Antibody Fv variants against ketohydroxyglutarate aldolase

The starting design is an antibody Fv that sits on a patch of loop and helix in bacterial ketohydroxyglutarate aldolase, using all three heavy-chain CDRs and the first and third light-chain CDRs. All structures and outcomes here are computed, not measured by experiment.

Target sequence: MVNINITVDPEHVSTVADVADALRARGMQVEQVLQMGFITGSAPDDSLPALKSVHGVQSVDEDRGYRLPPPAADIQ

Starting design: VH: QVQLVQSGAEVKKPGASVKVSCKAFGYTFTDSFIHWVRQAPGQGLEWVGWIIPEDGDTNYAQKFQGRVTMTRDTSISTAYMELSRLRSDDTAVYYCARKEIAELYYDIWGQGTMVTVSS VL: DIQMTQSPSSVSASVGDRVTIACRASESVNNFLNWYQQRPGKAPQLLIYAASSLQSGVPSRFSGSGSGTDFTLTINSLQPEDFATYYCQQSAQKPKTFGGGTKLEIK

Modelled complex:
Amino acid sequence: MVNINITVDPEHVSTVADVADALRARGMQVEQVLQMGFITGSAPDDSLPALKSVHGVQSVDEDRGYRLPPPAADIQ
Amino acid sequence: QVQLVQSGAEVKKPGASVKVSCKAFGYTFTDSFIHWVRQAPGQGLEWVGWIIPEDGDTNYAQKFQGRVTMTRDTSISTAYMELSRLRSDDTAVYYCARKEIAELYYDIWGQGTMVTVSS
Amino acid sequence: DIQMTQSPSSVSASVGDRVTIACRASESVNNFLNWYQQRPGKAPQLLIYAASSLQSGVPSRFSGSGSGTDFTLTINSLQPEDFATYYCQQSAQKPKTFGGGTKLEIK
């Protein structure tokens, strides 16, 4: 599992929970669902292209292990 | 029919390089990953890495980092794995295997390419 | 790296027997666990994916179970073509690691 950050496209921010459910269905372990359109968690490294194809996902970015302490909002 | 066809057996000396090809038939080459897995004689299976033919992105097992290069030519639906600075413990059958983008398993395997490294 | 431990390393059985092969992961792989069959001189072939899902064209006498760290492949009513080596494989993280294999031999 690699740590990832999902950016939800602007048109789907109001439905971020539905995007998170779709990501879970594709094997993402979701940790945080942020109403500003960010979803954090982990997934297998070779599942990232499939996550990118989820409706409402703008980008999938790998977080390289220096993640801020929970909440990631230590970046507040 | 869907298949992966690999290049023929190779005999190399220590310190040389080898490049194995894997040609895809019967499906859209750019709609999947190609993973490379090797098997030393009488031994189990060892993952080497993957390439995404669509954009050429790669990911390698740490033990091969710096010695392996995976490439592809989408115009001929062919993936390549090159392993450099060969040593005797690189002697193995090298397989390419298809992983569809949405799946986490290898549904189609090439026939394997024997690479023998000997003095 | 996630170590995958298979047991037994070999088993002798007769046609018609039930055979059970165990696979243990050194840390949780959720259900990201596959089973492959390899006949002598041939490439591996997928049997089971996602711990328990049967690949298309695989006989129903094959089944998989488990989640997390402990997994089982079961072959009911063993057939002559089932004498091969079986590998579990985790696809949860890189490197994608395989079990050491279980060689199934005719008794």

Numbering is sequential along each chain and follows no antibody scheme. Target loop residues D45 and D46 form salt bridges with light-chain K96 and hydrogen bonds with a cluster of heavy-chain H35, W50 and K99. Heavy-chain F33 and I101 cover target P49 on the helix, while light-chain F32 and A92 meet target M1. Each design is made from, and compared with, the best so far, called the incumbent.

1. Light-chain Q93D is a predicted improvement in binding over the starting design. The CDR-L3 glutamine only grazes target M1 and D45, whereas aspartate hydrogen-bonds to the M1 backbone. The shorter side chain probably places an acceptor where that backbone can use it. The swap is kept.

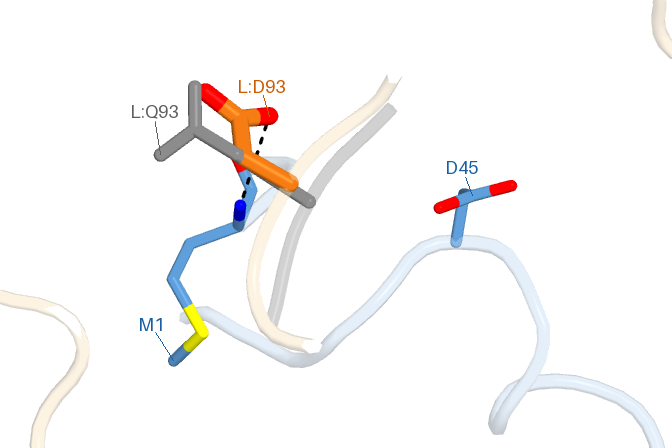
Light-chain Q93D beside target M1 and D45, with the old side chain gray, the new one orange and target residues blue. Only one of the repeated predictions is pictured each time, with dashes for its possible hydrogen bonds; a bond that most other predictions lack is treated as absent in the text.

2. After light-chain N30Y, modelled binding to the target improves. Asparagine at this CDR-L1 position hardly reaches target M1 and Q29, while tyrosine rests against both. A broad ring likely suits the methionine and the aliphatic part of the glutamine. This design becomes the incumbent.

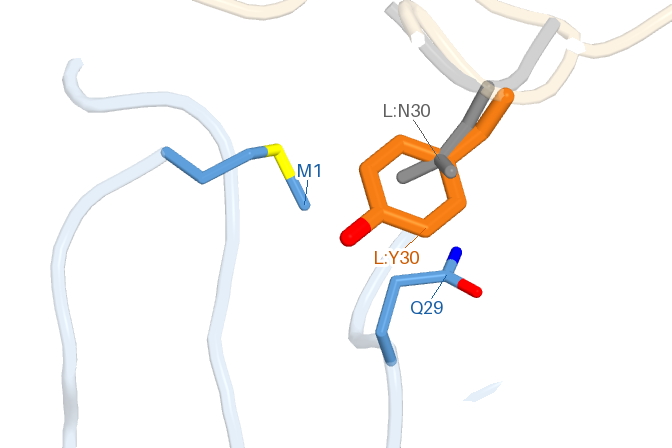
Light-chain N30Y with target M1 and Q29.

3. Under light-chain Y30F, predicted affinity does not appreciably move. Phenylalanine covers target M1 and Q29 as tyrosine does, suggesting that the ring matters and the hydroxyl adds little. The incumbent keeps tyrosine.

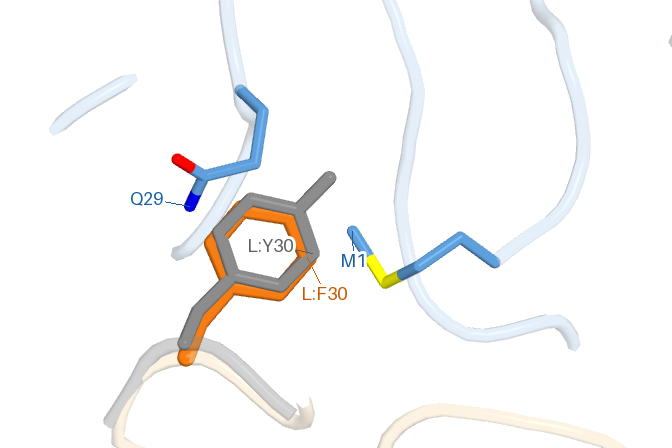
Light-chain Y30F with target M1 and Q29.

4. With light-chain Y30E+S91G, the modelled complex seems more loosely bound. Glutamate touches and hydrogen-bonds to target Q29 but gives up the packing against target M1. Glycine in CDR-L3, like serine, only skims target P44 and D46, and heavy-chain N59 gains a hydrogen bond to target D45. Losing the ring or making the loop more flexible could be responsible, but the swaps are not tested separately. Neither is kept.

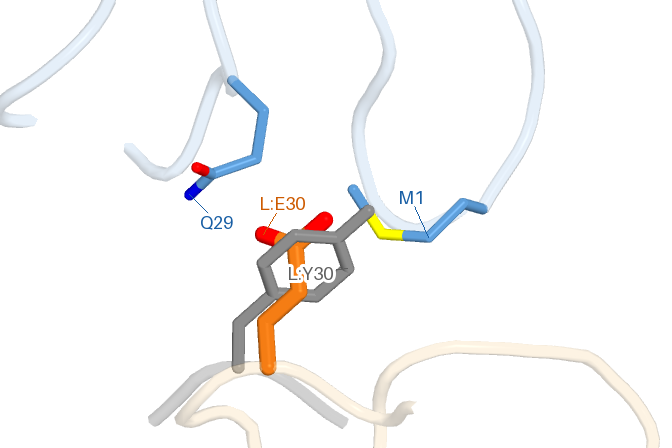
Light-chain Y30E with target M1 and Q29.

5. The predicted binding call for heavy-chain W50Y+I52Y is a gain. In CDR-H2, Y50 preserves tryptophan's hydrogen bond to target D45 and its contact with D46, and now lies against D45 too. Heavy-chain Y52 settles onto target P49, which isoleucine scarcely reaches. The fuller packing plausibly outweighs a new close approach between the like charges of light-chain D93 and target D45, though neither swap can be credited alone. Both carry forward.

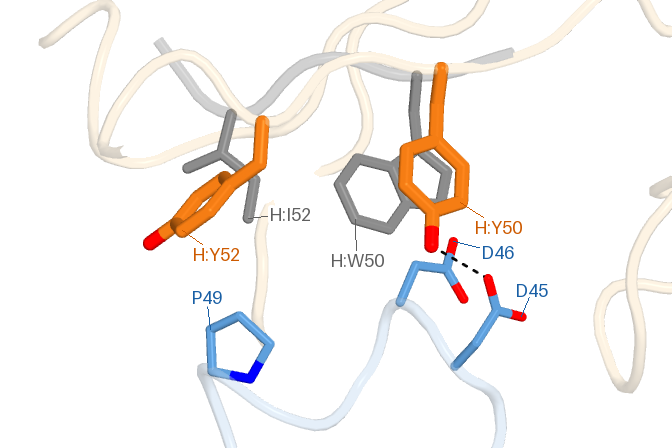
Heavy-chain W50Y+I52Y with target D45, D46 and P49.

6. For this binder, heavy-chain Y52L is computed to be binding-neutral. Leucine still covers target P49, so an aromatic ring appears unnecessary here. Light-chain D93 also ceases to crowd target D45, without a net benefit. Tyrosine stays.

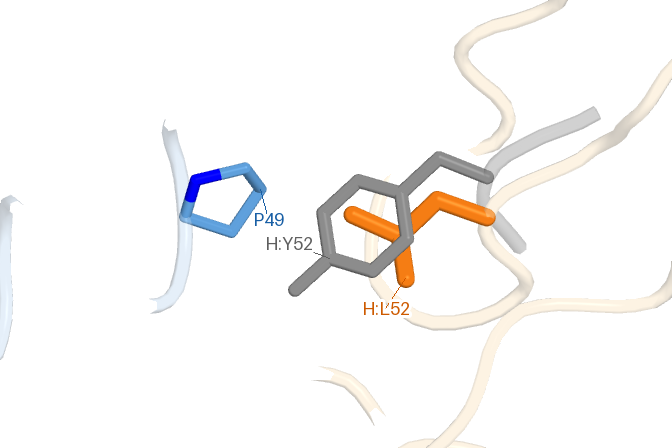
Heavy-chain Y52L with target P49.

7. In terms of predicted binding, heavy-chain A102S is neither a gain nor a loss. The CDR-H3 alanine just brushes target R26 and A50, and serine brushes only A50. The added hydroxyl finds no target partner, which probably explains its lack of effect. The incumbent stands.

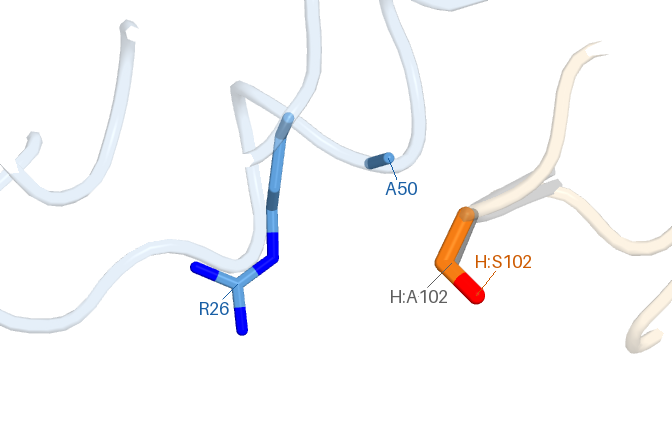
Heavy-chain A102S with target R26 and A50.

8. After light-chain S91K, predicted binding is sharply reduced. Serine makes only glancing contact with target P44 and D46, while lysine forms a salt bridge with D46. Light-chain F32 also gains contact with target Q29, and light-chain D93 no longer crowds target D45, but heavy-chain L104 comes off target P44. A long cation may fit poorly where light-chain K96 and heavy-chain K99 already engage target D46, disturbing nearby packing. The swap is dropped.

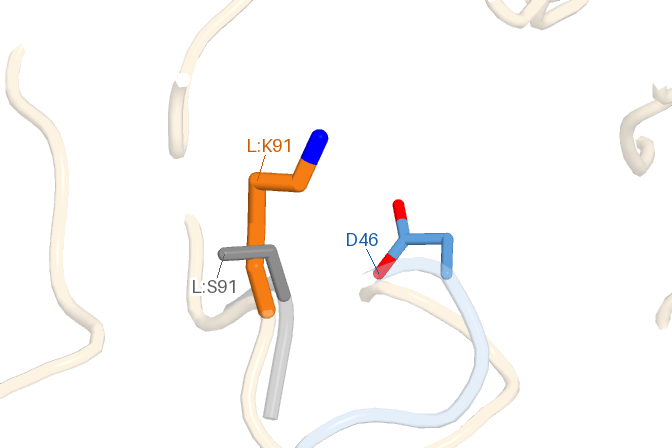
Light-chain S91K with target D46.

9. Under heavy-chain F33M, expected affinity moves downward. Methionine in CDR-H1 touches target D46 and P49 just as phenylalanine does, and the like-charge approach of light-chain D93 to target D45 disappears, so the contacts do not explain the loss. A flat, rigid ring may simply fit the proline better than a flexible chain. Phenylalanine is retained.

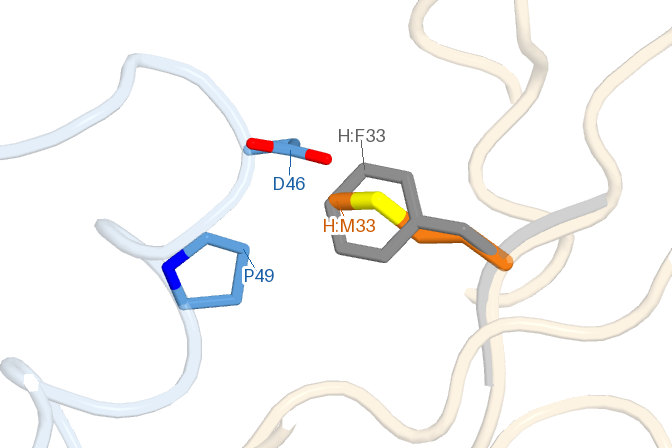
Heavy-chain F33M with target D46 and P49, the old binder overlaid on the new pose.

10. With heavy-chain A102F, the modelled complex seems about as tightly bound. Phenylalanine lies against target R26 and A50, which alanine hardly reaches, and light-chain K94 gains contact with target D45. Since alanine, serine and phenylalanine fare alike, this position probably contributes little even when it covers more surface. Alanine stays.

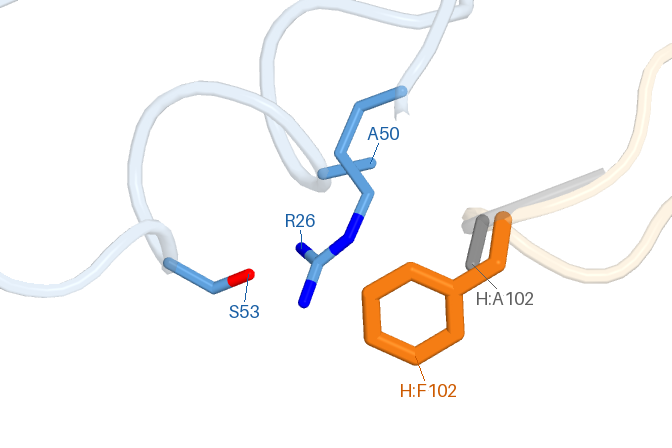
Heavy-chain A102F with target R26, A50 and S53.

11. The computed binding call for light-chain K94S is a gain. Despite its complementary charge, the CDR-L3 lysine only grazes target D45, whereas serine hydrogen-bonds to it. Heavy-chain N59 also gains a hydrogen bond to that aspartate, and light-chain D93 no longer sits close to it. A short donor seems to let the surrounding polar groups arrange better around the carboxylate. This design becomes the incumbent.

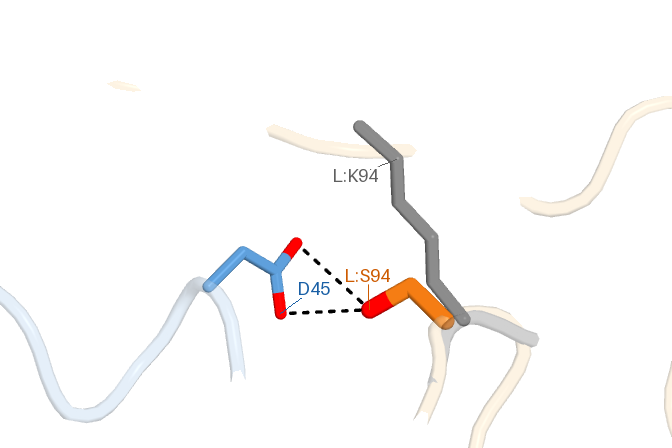
Light-chain K94S with target D45, the old binder overlaid on the new pose.

12. Heavy-chain H35Y is predicted to hinder binding. Tyrosine keeps the CDR-H1 histidine's hydrogen bond to target D46 and adds packing there, but heavy-chain I101 loses contact with target A50. The larger ring may nudge the target away from CDR-H3. The swap is set aside.

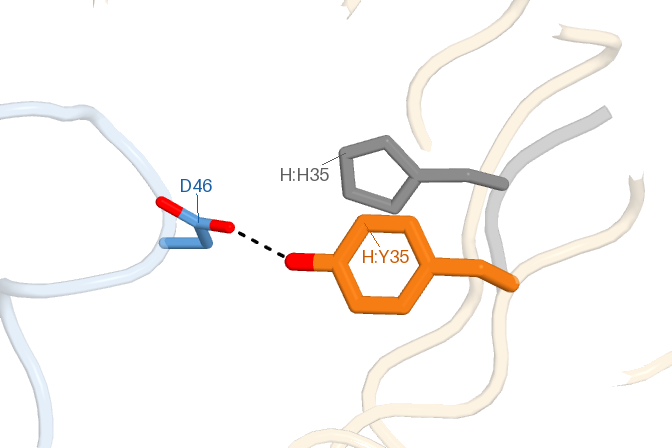
Heavy-chain H35Y with target D46.

13. In terms of predicted binding, light-chain A92F is a large step backward from the incumbent. The CDR-L3 alanine nestles against target M1, and their backbones share a hydrogen bond. Phenylalanine still touches M1, but that bond is gone, and light-chain Y30 and F32 both lose their hold on the methionine. The added bulk probably displaces the target's N-terminus. Alanine is retained.

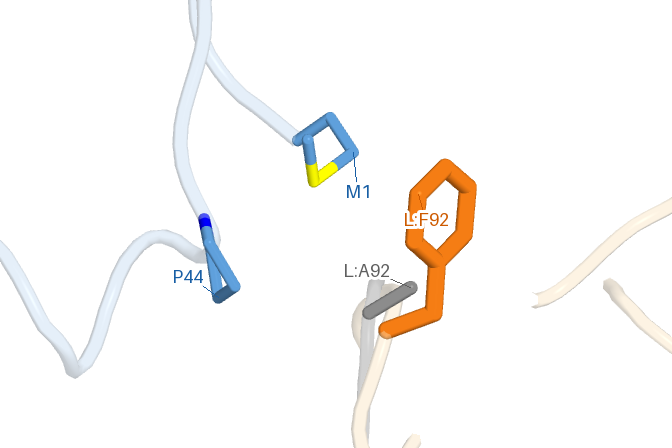
Light-chain A92F with target M1 and P44.

14. After heavy-chain H35K, modelled binding is reduced. Histidine's hydrogen bond to target D46 is lost, lysine finds no stable partner on the target, and heavy-chain L104 leaves target P44. Taken with the tyrosine result, this suggests that histidine's size and geometry matter more than extra bulk or positive charge. The incumbent stands.

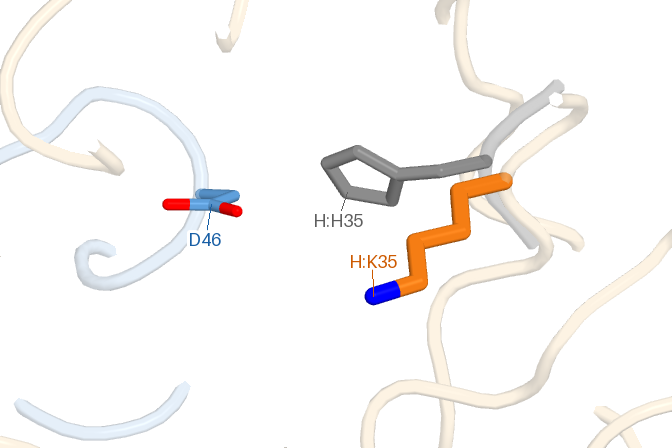
Heavy-chain H35K with target D46.

15. Under light-chain A92S, predicted affinity stays about level. Serine gives up alanine's packing against target M1 but preserves the backbone hydrogen bond. Set beside the phenylalanine result, this suggests that the position mainly needs a residue small enough to let the backbones meet. The swap is not carried forward.

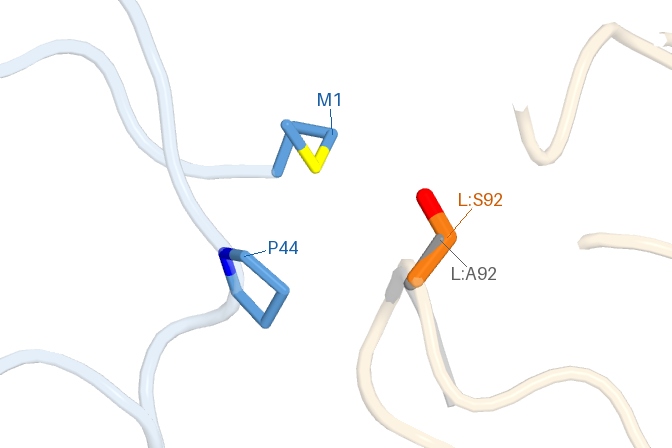
Light-chain A92S with target M1 and P44.

The best overall is design 11, which carries heavy-chain W50Y+I52Y and light-chain N30Y+Q93D+K94S. It is predicted to bind far better than the starting design, and its interface is modelled with confidence.

Final design: VH: QVQLVQSGAEVKKPGASVKVSCKAFGYTFTDSFIHWVRQAPGQGLEWVGYIYPEDGDTNYAQKFQGRVTMTRDTSISTAYMELSRLRSDDTAVYYCARKEIAELYYDIWGQGTMVTVSS VL: DIQMTQSPSSVSASVGDRVTIACRASESVYNFLNWYQQRPGKAPQLLIYAASSLQSGVPSRFSGSGSGTDFTLTINSLQPEDFATYYCQQSADSPKTFGGGTKLEIK

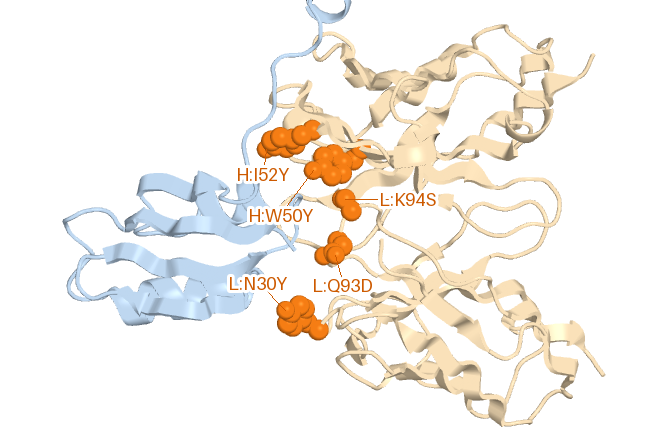
The whole final complex, with the target pale blue, the binder pale orange and side chains that differ from the start shown as orange spheres.

Around target D45 and D46, the predictions favor closely fitted hydrogen-bond donors: heavy-chain H35, Y50 and N59 and light-chain S94. Heavy-chain K99 and light-chain K96 supply the salt bridges, though neither is varied here. Nonpolar side chains flank this polar center. Against target P49, phenylalanine is preferred to methionine at heavy-chain 33, and either tyrosine or leucine serves at heavy-chain 52. Heavy-chain I101 covers target P49 and A50, and heavy-chain L104 covers target P44.

Around target M1, the predictions favor an aromatic ring at light-chain 30 alongside light-chain F32, a small residue at light-chain 92 and aspartate at light-chain 93. They disfavor bulk at light-chain 92 and lysine at light-chain 91 most strongly, followed by changes such as tyrosine or lysine at heavy-chain 35, and they are indifferent to the swaps tried at heavy-chain 102. Although the site is acidic, they favor a good fit over added positive charge.